Student: The target is a sulfurtransferase from Gammaproteobacteria, and the site is a largely helical surface with adjoining loops.

Its sequence is: MNEQQASTAFDRDGFLNEPADWNETLAASIAQRDGINDLTPAHWKVLLSLREHYQRHHSPPLFRHICYVFEFERHCIEHLFPSQREPWRIAGLPNPGEETKTYM

The starting binder, an antibody Fv, is: VH: QVQLVQSGAEVKKPGSSVKVSCKASGYTFTYHDINWVRQAPGQGLEWMGRVLPILKETDYAEKFKKRVTITADKSTSTAYMELSSLRSEDTAVYYCARDSVSINGLEYWGQGTLVTVSS VL: EIVLTQSPDFQSVTPKEKVTITCSANSAVRRIYWYQQKPDQSPKLWVHGTSNLASGVPSRFSGSGSGTDFTLTINSLEAEDAATYYCHHNREGSSTFGGGTKVEIK

Computed backbone of the complex, before any changes:
Amino acid sequence: MNEQQASTAFDRDGFLNEPADWNETLAASIAQRDGINDLTPAHWKVLLSLREHYQRHHSPPLFRHICYVFEFERHCIEHLFPSQREPWRIAGLPNPGEETKTYM
Amino acid sequence: QVQLVQSGAEVKKPGSSVKVSCKASGYTFTYHDINWVRQAPGQGLEWMGRVLPILKETDYAEKFKKRVTITADKSTSTAYMELSSLRSEDTAVYYCARDSVSINGLEYWGQGTLVTVSS
Amino acid sequence: EIVLTQSPDFQSVTPKEKVTITCSANSAVRRIYWYQQKPDQSPKLWVHGTSNLASGVPSRFSGSGSGTDFTLTINSLEAEDAATYYCHHNREGSSTFGGGTKVEIK
């Protein structure tokens, strides 16, 4: 993806403008910008779980619920990602807005 | 609609191998594990292993680890289970099943493939 | 390795009576899944996350438990509930089923 396409594909907060454009190559490139050079199976489980949950419910899950579902340790998000914002952005989900970001 | 369609029944001789296919449709194939579960006549369910196609990562049950190979072909959206060195006790119905990554349960199942091992 | 032990192996129950199926793990687990299987059919996901009924499952079913002991309950048995029920544990690296509990109408 060239610089012009990347600029129009993302909003000013780094979220993908069109969720339908998401794929695994795009996810890896977003992760790389966020300092995650290698998405392990555990990373993919979290990212794909976020996408499936959003597709079913149109709302964010609690991240601790994802860790619970896969029987990962309770703080698995903090061990896999720098913060809770990265997995949402890497999963290509819609910008949650300023108020929701406070609780992420 | 999510569908898993398996290859047809097979009759095999002891010592040979069998390769069962599971063609997936109705979802993005690479984003979900495909599990293989068998059931001998009158017996319970026995997990054999799984593949995560996006990374081609596999997990195998210890019982089958030396004889089973599970693979995935992204271009055809098809998973395969190959069991070698067949014995009569390998006679069973073999199922493929897809997880749901948000609930981690086996939400969709193929129709099953009967493999009969006899001389 | 997690081992799931179901009890009983078999029950014959009068219609409208309560059915209780137990699943015991050899060490603590967070979640159990339940499947229903009728003769000559593929298994169906019945309960996920210990207590959540899958789509289309009648409300007479309930799942409960924690730690090592889990239960599937049919509050008032109907003829269509005659089947074999399996508990299942799924985690990173491995997956395992209980031995099954066959439920028949007396």

How do they meet?

Tutor: All structures and binding effects here are predictions, with no binder made or measured. Numbering is sequential along each chain. H: and L: mark the binder's heavy and light chains, and unprefixed residues are the target's. CDR-H1 and CDR-H2 lie against W22, E24, P41, W44, K45 and L48. CDR-H3 spans L48, S49, E52, R56, V69 and F70, while the light chain meets the stretch from Y68 to F72.

Student: What about H:I54F with H:L55F in CDR-H2? The isoleucine touches E24 and W44, the leucine P41 and W44.

Tutor: The calculation disfavors the pair and yields no reliable binding arrangement. Aromatic rings may be too bulky beside W44, though neither change is isolated.

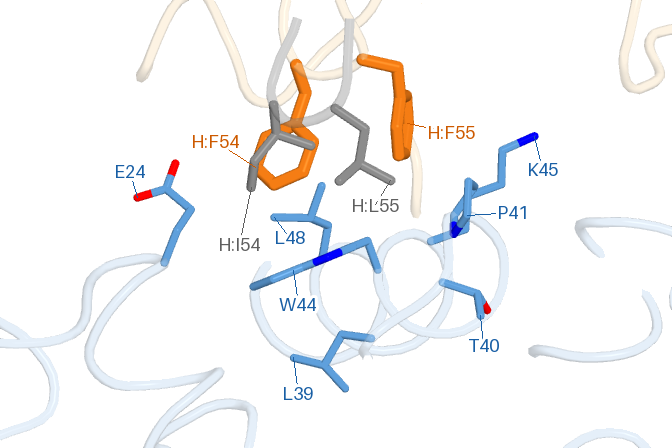
H:I54F and H:L55F near E24, P41 and W44, with old side chains gray, new ones orange and target residues blue. Dashes in these pictures mark polar contacts in a single prediction; the text goes by what most predictions agree on, which may be fewer bonds.

Student: And H:I103V with H:N104Y in CDR-H3? H:I103 grazes E52 and V69, and H:N104 rests against V69 and F70.

Tutor: Predicted affinity decreases. The binder's placement is uncertain, so contacts cannot tell us why.

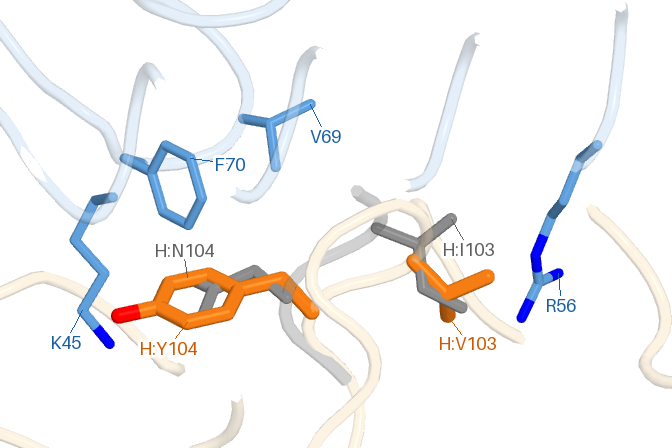
H:I103V and H:N104Y with K45, R56, V69 and F70.

Student: What does H:V101L do? This CDR-H3 valine contacts L48, S49 and E52, and its backbone hydrogen-bonds to S49 and E52.

Tutor: It is predicted to bind much more tightly and becomes the best design so far. Leucine still contacts L48 and E52 and keeps the backbone bond to S49. Its bond to E52 goes, as do the H:Y31 hydrogen bond to E24 and the H:R98 salt bridge to E52, but H:R98 also escapes the like charge of R56. That relief and a better fit of leucine's shape may contribute, though the contacts alone do not explain so large a gain.

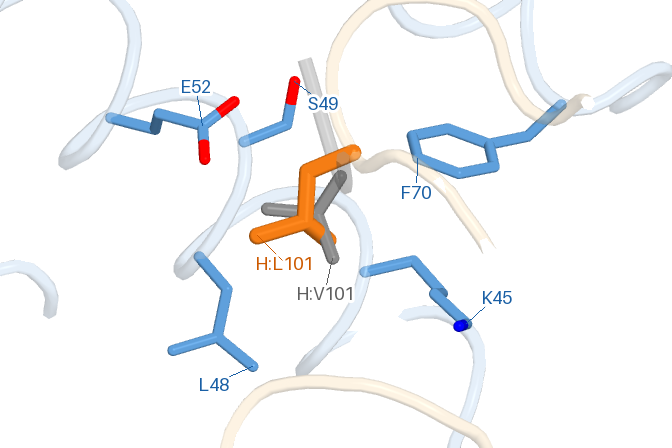
H:V101L among L48, S49, E52 and F70.

Student: On that background, H:N104 touches V69 and F70 and hydrogen-bonds to the V69 backbone. How does H:N104I fare?

Tutor: It is strongly disfavored by the calculation, with no dependable pose. Isoleucine's side chain cannot form that bond, and its branching may fit poorly.

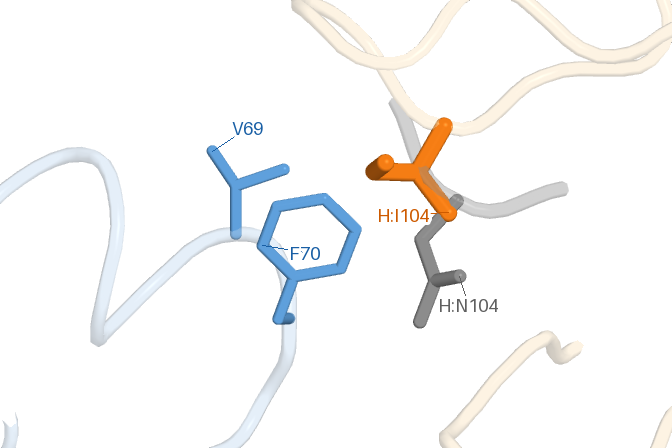
H:N104I beside V69 and F70.

Student: What about H:H32F with L:R91K? The CDR-H1 histidine brushes E52, and the CDR-L3 arginine leans on E71.

Tutor: Together they are predicted to destabilize the complex greatly. Without a trustworthy structure or separate changes, the cause stays open.

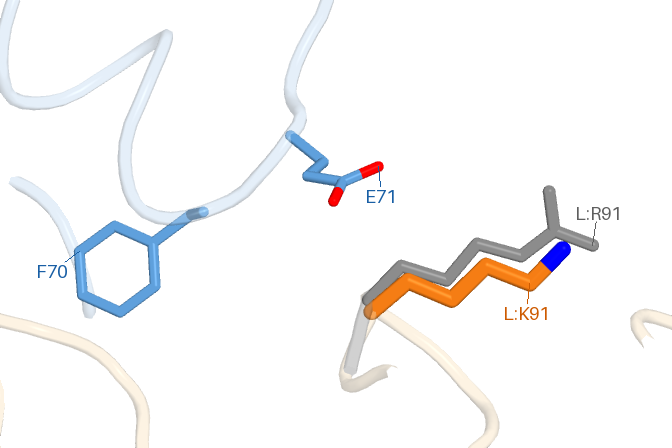
L:R91K near F70 and E71.

Student: In CDR-L1, L:R30 contacts Y68 and E71 and hydrogen-bonds to the F72 backbone. L:R31 contacts Y68 and V69, with a bond from its backbone to E71. What follows from L:R30K with L:R31K?

Tutor: Predicted affinity increases, and both are carried forward. The lysines preserve the packing, while L:K30 trades the F72 bond for one between its backbone and E71. L:K31 adds a salt bridge to E71 and hydrogen bonds to the Y68 and V69 backbones. Its compact charged tip plausibly suits this cluster of oxygens, although the credit belongs to the pair.

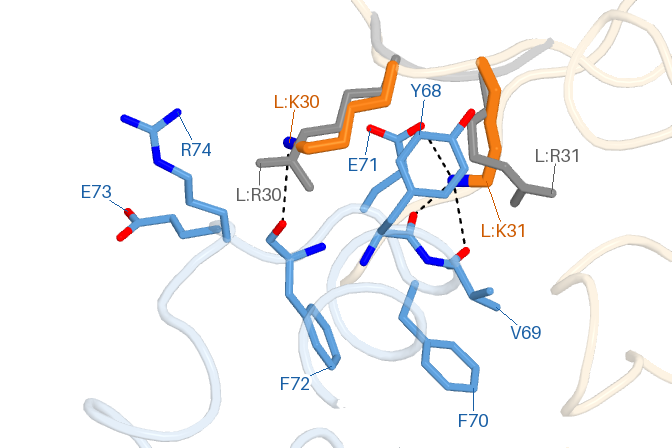
L:R30K and L:R31K along Y68, V69, E71 and F72.

Student: And H:L101D, where leucine lies against L48 and E52, its backbone bonded to S49?

Tutor: This design is predicted to bind far more weakly and cannot be placed reliably. Aspartate probably sacrifices nonpolar contact with L48 while repelling E52.

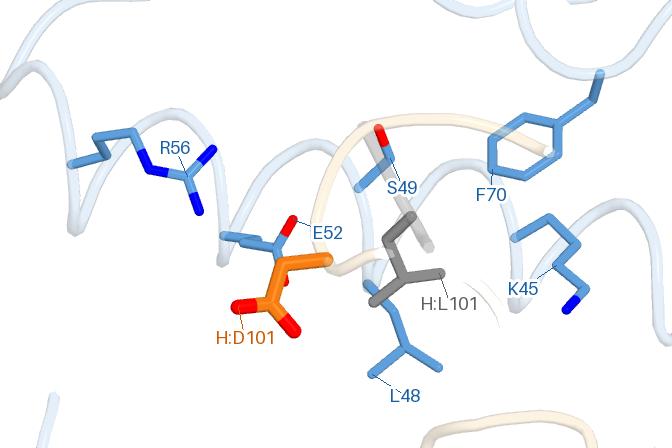
H:L101D laid onto the earlier design's pose, near L48, S49 and E52.

Student: H:Y31 in CDR-H1 sits against W22 and L48. What happens with H:Y31I?

Tutor: Predicted affinity falls sharply, and the arrangement becomes uncertain. Isoleucine may lack the reach and flat face with which tyrosine covers this patch.

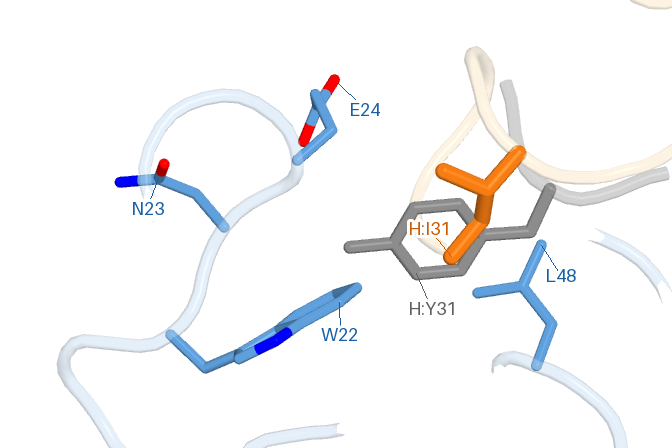
H:Y31I with W22, E24 and L48.

Student: How about H:S102A with H:N104W? The CDR-H3 serine skims E52, R56 and V69, and the asparagine has its V69 bond and its packing against V69 and F70.

Tutor: The pair is disfavored by the calculation. Alanine contacts E52 and H53, with a backbone bond to E52, and tryptophan still touches V69 and F70. However, the V69 bond and the salt bridge from H:D33 to K45 disappear, along with CDR-H2 contacts at T40 and P41. These losses may outweigh the gains.

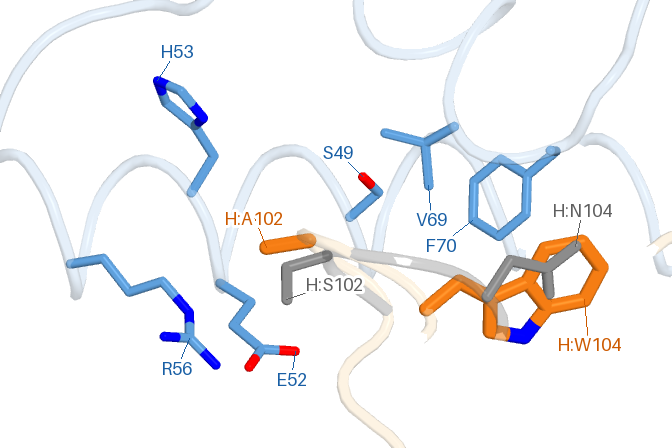
H:S102A and H:N104W near E52, H53, V69 and F70.

Student: What if H:N104G removes the side chain facing V69 and F70?

Tutor: That is predicted to destabilize the complex. Glycine scarcely reaches V69, and K45 swaps its salt bridge from H:D33 to H:E57. The missing packing and hydrogen bond probably both matter.

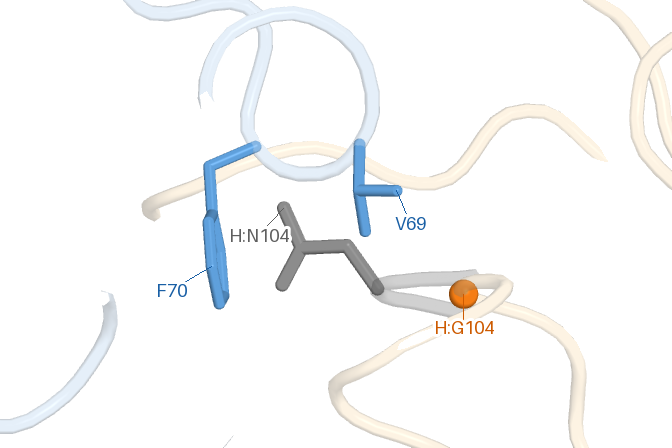
H:N104G next to V69 and F70.

Student: And H:N104Q with L:K31E? Both old residues bond to the V69 backbone, and the lysine also engages Y68 and E71.

Tutor: The calculation heavily disfavors this design and finds no convincing placement. A negative charge beside E71 is a plausible cause, but the longer glutamine could also contribute.

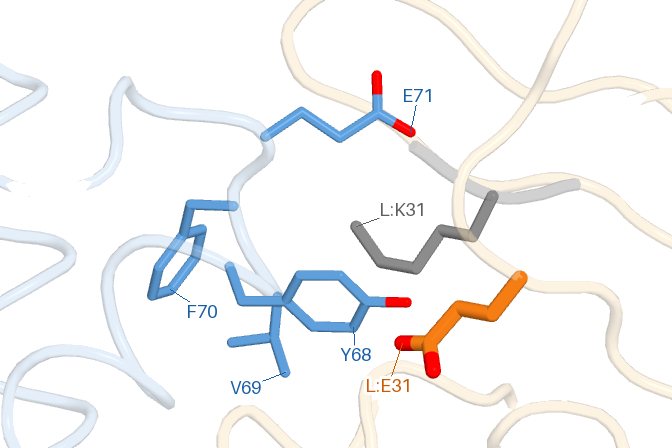
L:K31E facing Y68, V69 and E71.

Student: What about H:S102V with H:N104R, replacing the serine that skims E52, R56 and V69 and the asparagine on V69 and F70?

Tutor: Predicted affinity is about unchanged, so neither is kept. Valine contacts E52 and H53, and arginine lies on V69 and F70 without the hydrogen bond. K45 again switches from H:D33 to H:E57, and H:S100 gains a bond to E52. Gains and losses seem to cancel.

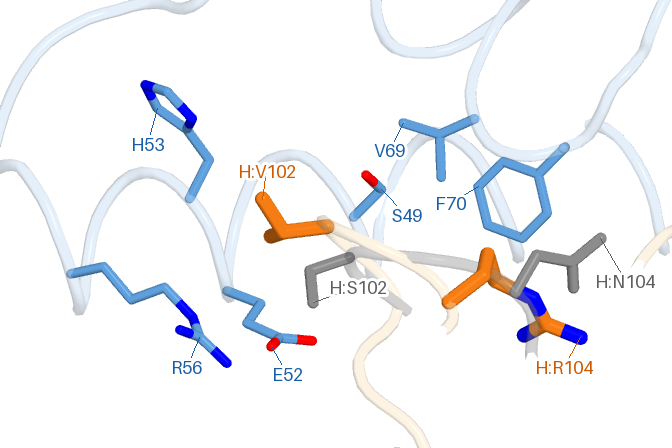
H:S102V and H:N104R with E52, H53, V69 and F70.

Student: H:L52 in CDR-H2 touches P41. What does H:L52M do?

Tutor: It is predicted to stabilize the complex and joins the best design so far. Methionine reaches W44 and K45 as well as P41, and H:Y31 regains its bond to E24. The flexible, unbranched side chain probably follows the helix surface more closely.

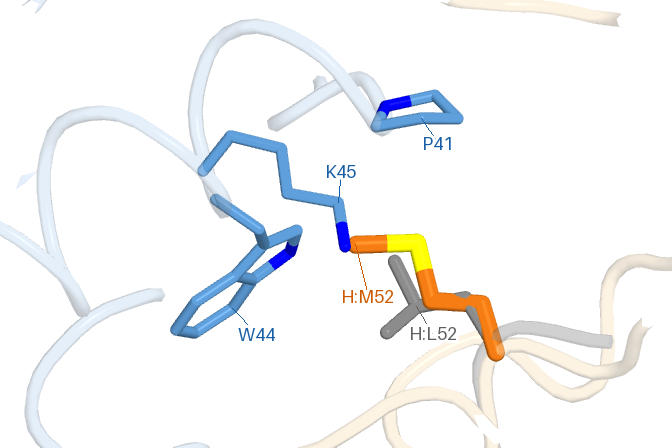
H:L52M beside P41, W44 and K45.

Student: And H:S102L with L:N90T? The serine now grazes E52, R56, H65 and V69, while the CDR-L3 asparagine just reaches E71.

Tutor: The calculation shows no real preference, and neither is adopted. Leucine rests on E52, H53 and R56, and threonine stays marginal. L:H89 gains a hydrogen bond to E71 while H:Y31 loses its bond to E24, apparently an even trade.

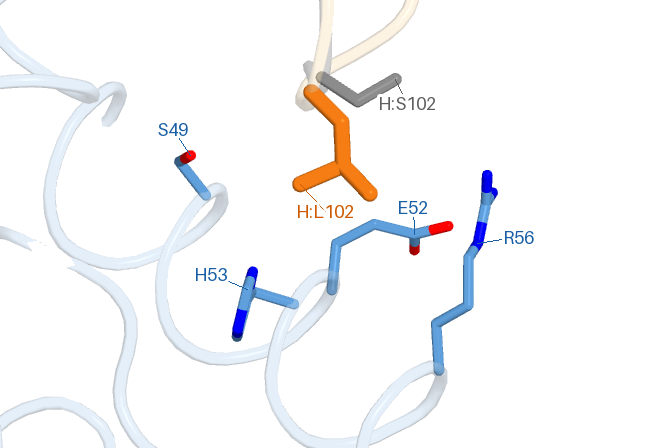
H:S102L near E52, H53 and R56.

Student: What about L:N90F alone, at that same glancing contact with E71?

Tutor: Predicted affinity decreases greatly. Phenylalanine hardly meets E71 either, but H:M52 loses K45, H:L55 loses T40, and L:K30 loses its bond to E71. H:R50 also approaches the like-charged K45. The ring may disturb the antibody's own packing and shift its loops.

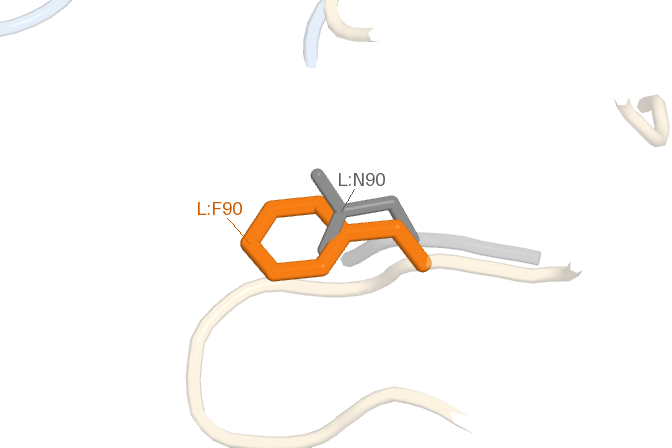
L:N90F, with no target residue close enough to be drawn.

Student: How does H:L101I compare? The leucine contacts L48 and E52, with its backbone bond to S49.

Tutor: It is predicted to bind more weakly. Isoleucine keeps those contacts and adds F70 and a backbone bond to E52, yet H:N104 loses its V69 bond. Like valine, isoleucine branches close to the backbone, which may suit this loop less well.

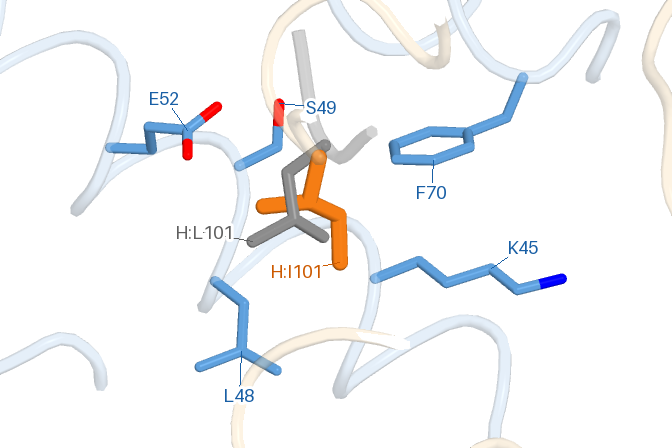
H:L101I among L48, S49, E52 and F70.

Student: And H:I54Q, where isoleucine rests against E24 and W44?

Tutor: It is predicted to destabilize the complex markedly. Glutamine touches the same residues, but hydrogen bonds vanish from H:Y31 to E24, H:L101 to S49 and H:N104 to V69. A polar amide may sit poorly against W44 and unsettle the wider interface.

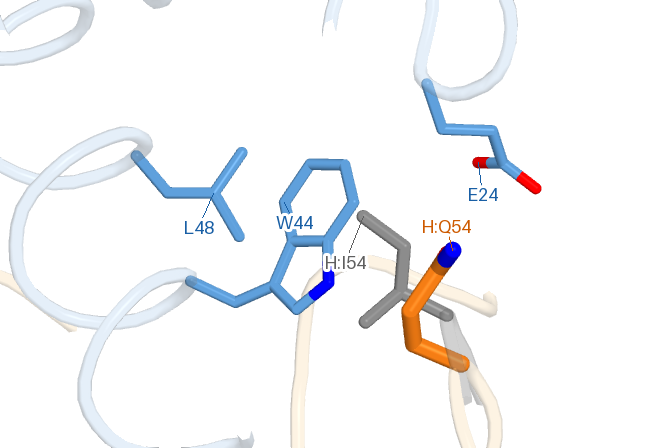
H:I54Q with E24, W44 and L48.

Student: What about H:N104R with L:K30R? The asparagine bonds to V69 and touches F70, and the lysine contacts Y68 and E71, its backbone bonded to E71.

Tutor: This pair is strongly disfavored by the calculation. Both arginines keep the packing, and L:R30 bonds to Y68 and F72 instead of E71. The V69 bond, the H:D33 salt bridge and CDR-H2 contacts at T40 and P41 are lost. The heavy chain may sit differently, but neither change can be blamed alone.

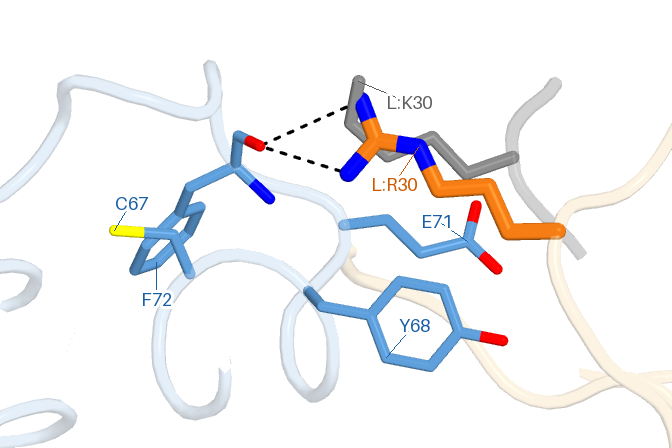
L:K30R near Y68, E71 and F72.

Student: Which design is best overall?

Tutor: The one carrying H:V101L, L:R30K, L:R31K and H:L52M. It is predicted to bind far more tightly than the start, with a confidently modelled interface.

Its sequence is: VH: QVQLVQSGAEVKKPGSSVKVSCKASGYTFTYHDINWVRQAPGQGLEWMGRVMPILKETDYAEKFKKRVTITADKSTSTAYMELSSLRSEDTAVYYCARDSLSINGLEYWGQGTLVTVSS VL: EIVLTQSPDFQSVTPKEKVTITCSANSAVKKIYWYQQKPDQSPKLWVHGTSNLASGVPSRFSGSGSGTDFTLTINSLEAEDAATYYCHHNREGSSTFGGGTKVEIK

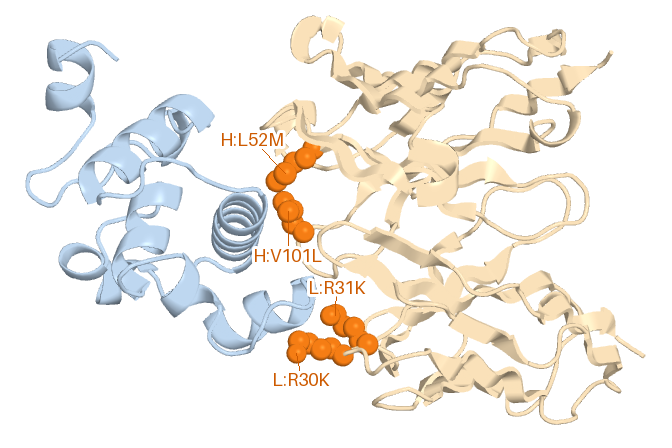
The whole final complex, with the target pale blue, the binder pale orange and side chains that differ from the start as orange spheres.

Student: So what does this target want from a binder?

Tutor: The predictions favor nonpolar side chains of particular shapes along the helix: leucine at H:101 against L48 and E52, methionine at H:52 across P41, W44 and K45, and aliphatic H:I54 and H:L55 beside W44. They also favor aromatic H:Y31 over W22 and L48, and a small amide, H:N104, bonding to the V69 backbone. Lysines at L:30 and L:31 are preferred as a pair near Y68 and E71, and the best design retains the salt bridge from H:D33 to K45.

They argue against an acid or early branching at H:101, glutamine at H:54, isoleucine at H:31, isoleucine or glycine at H:104, and a bulky ring at L:90. Paired changes also cast doubt on aromatics at H:54 and H:55 and on an acid at L:31. Extra packing at H:102 brings no predicted gain in these combinations, so judge each new contact by what the rest of the interface keeps.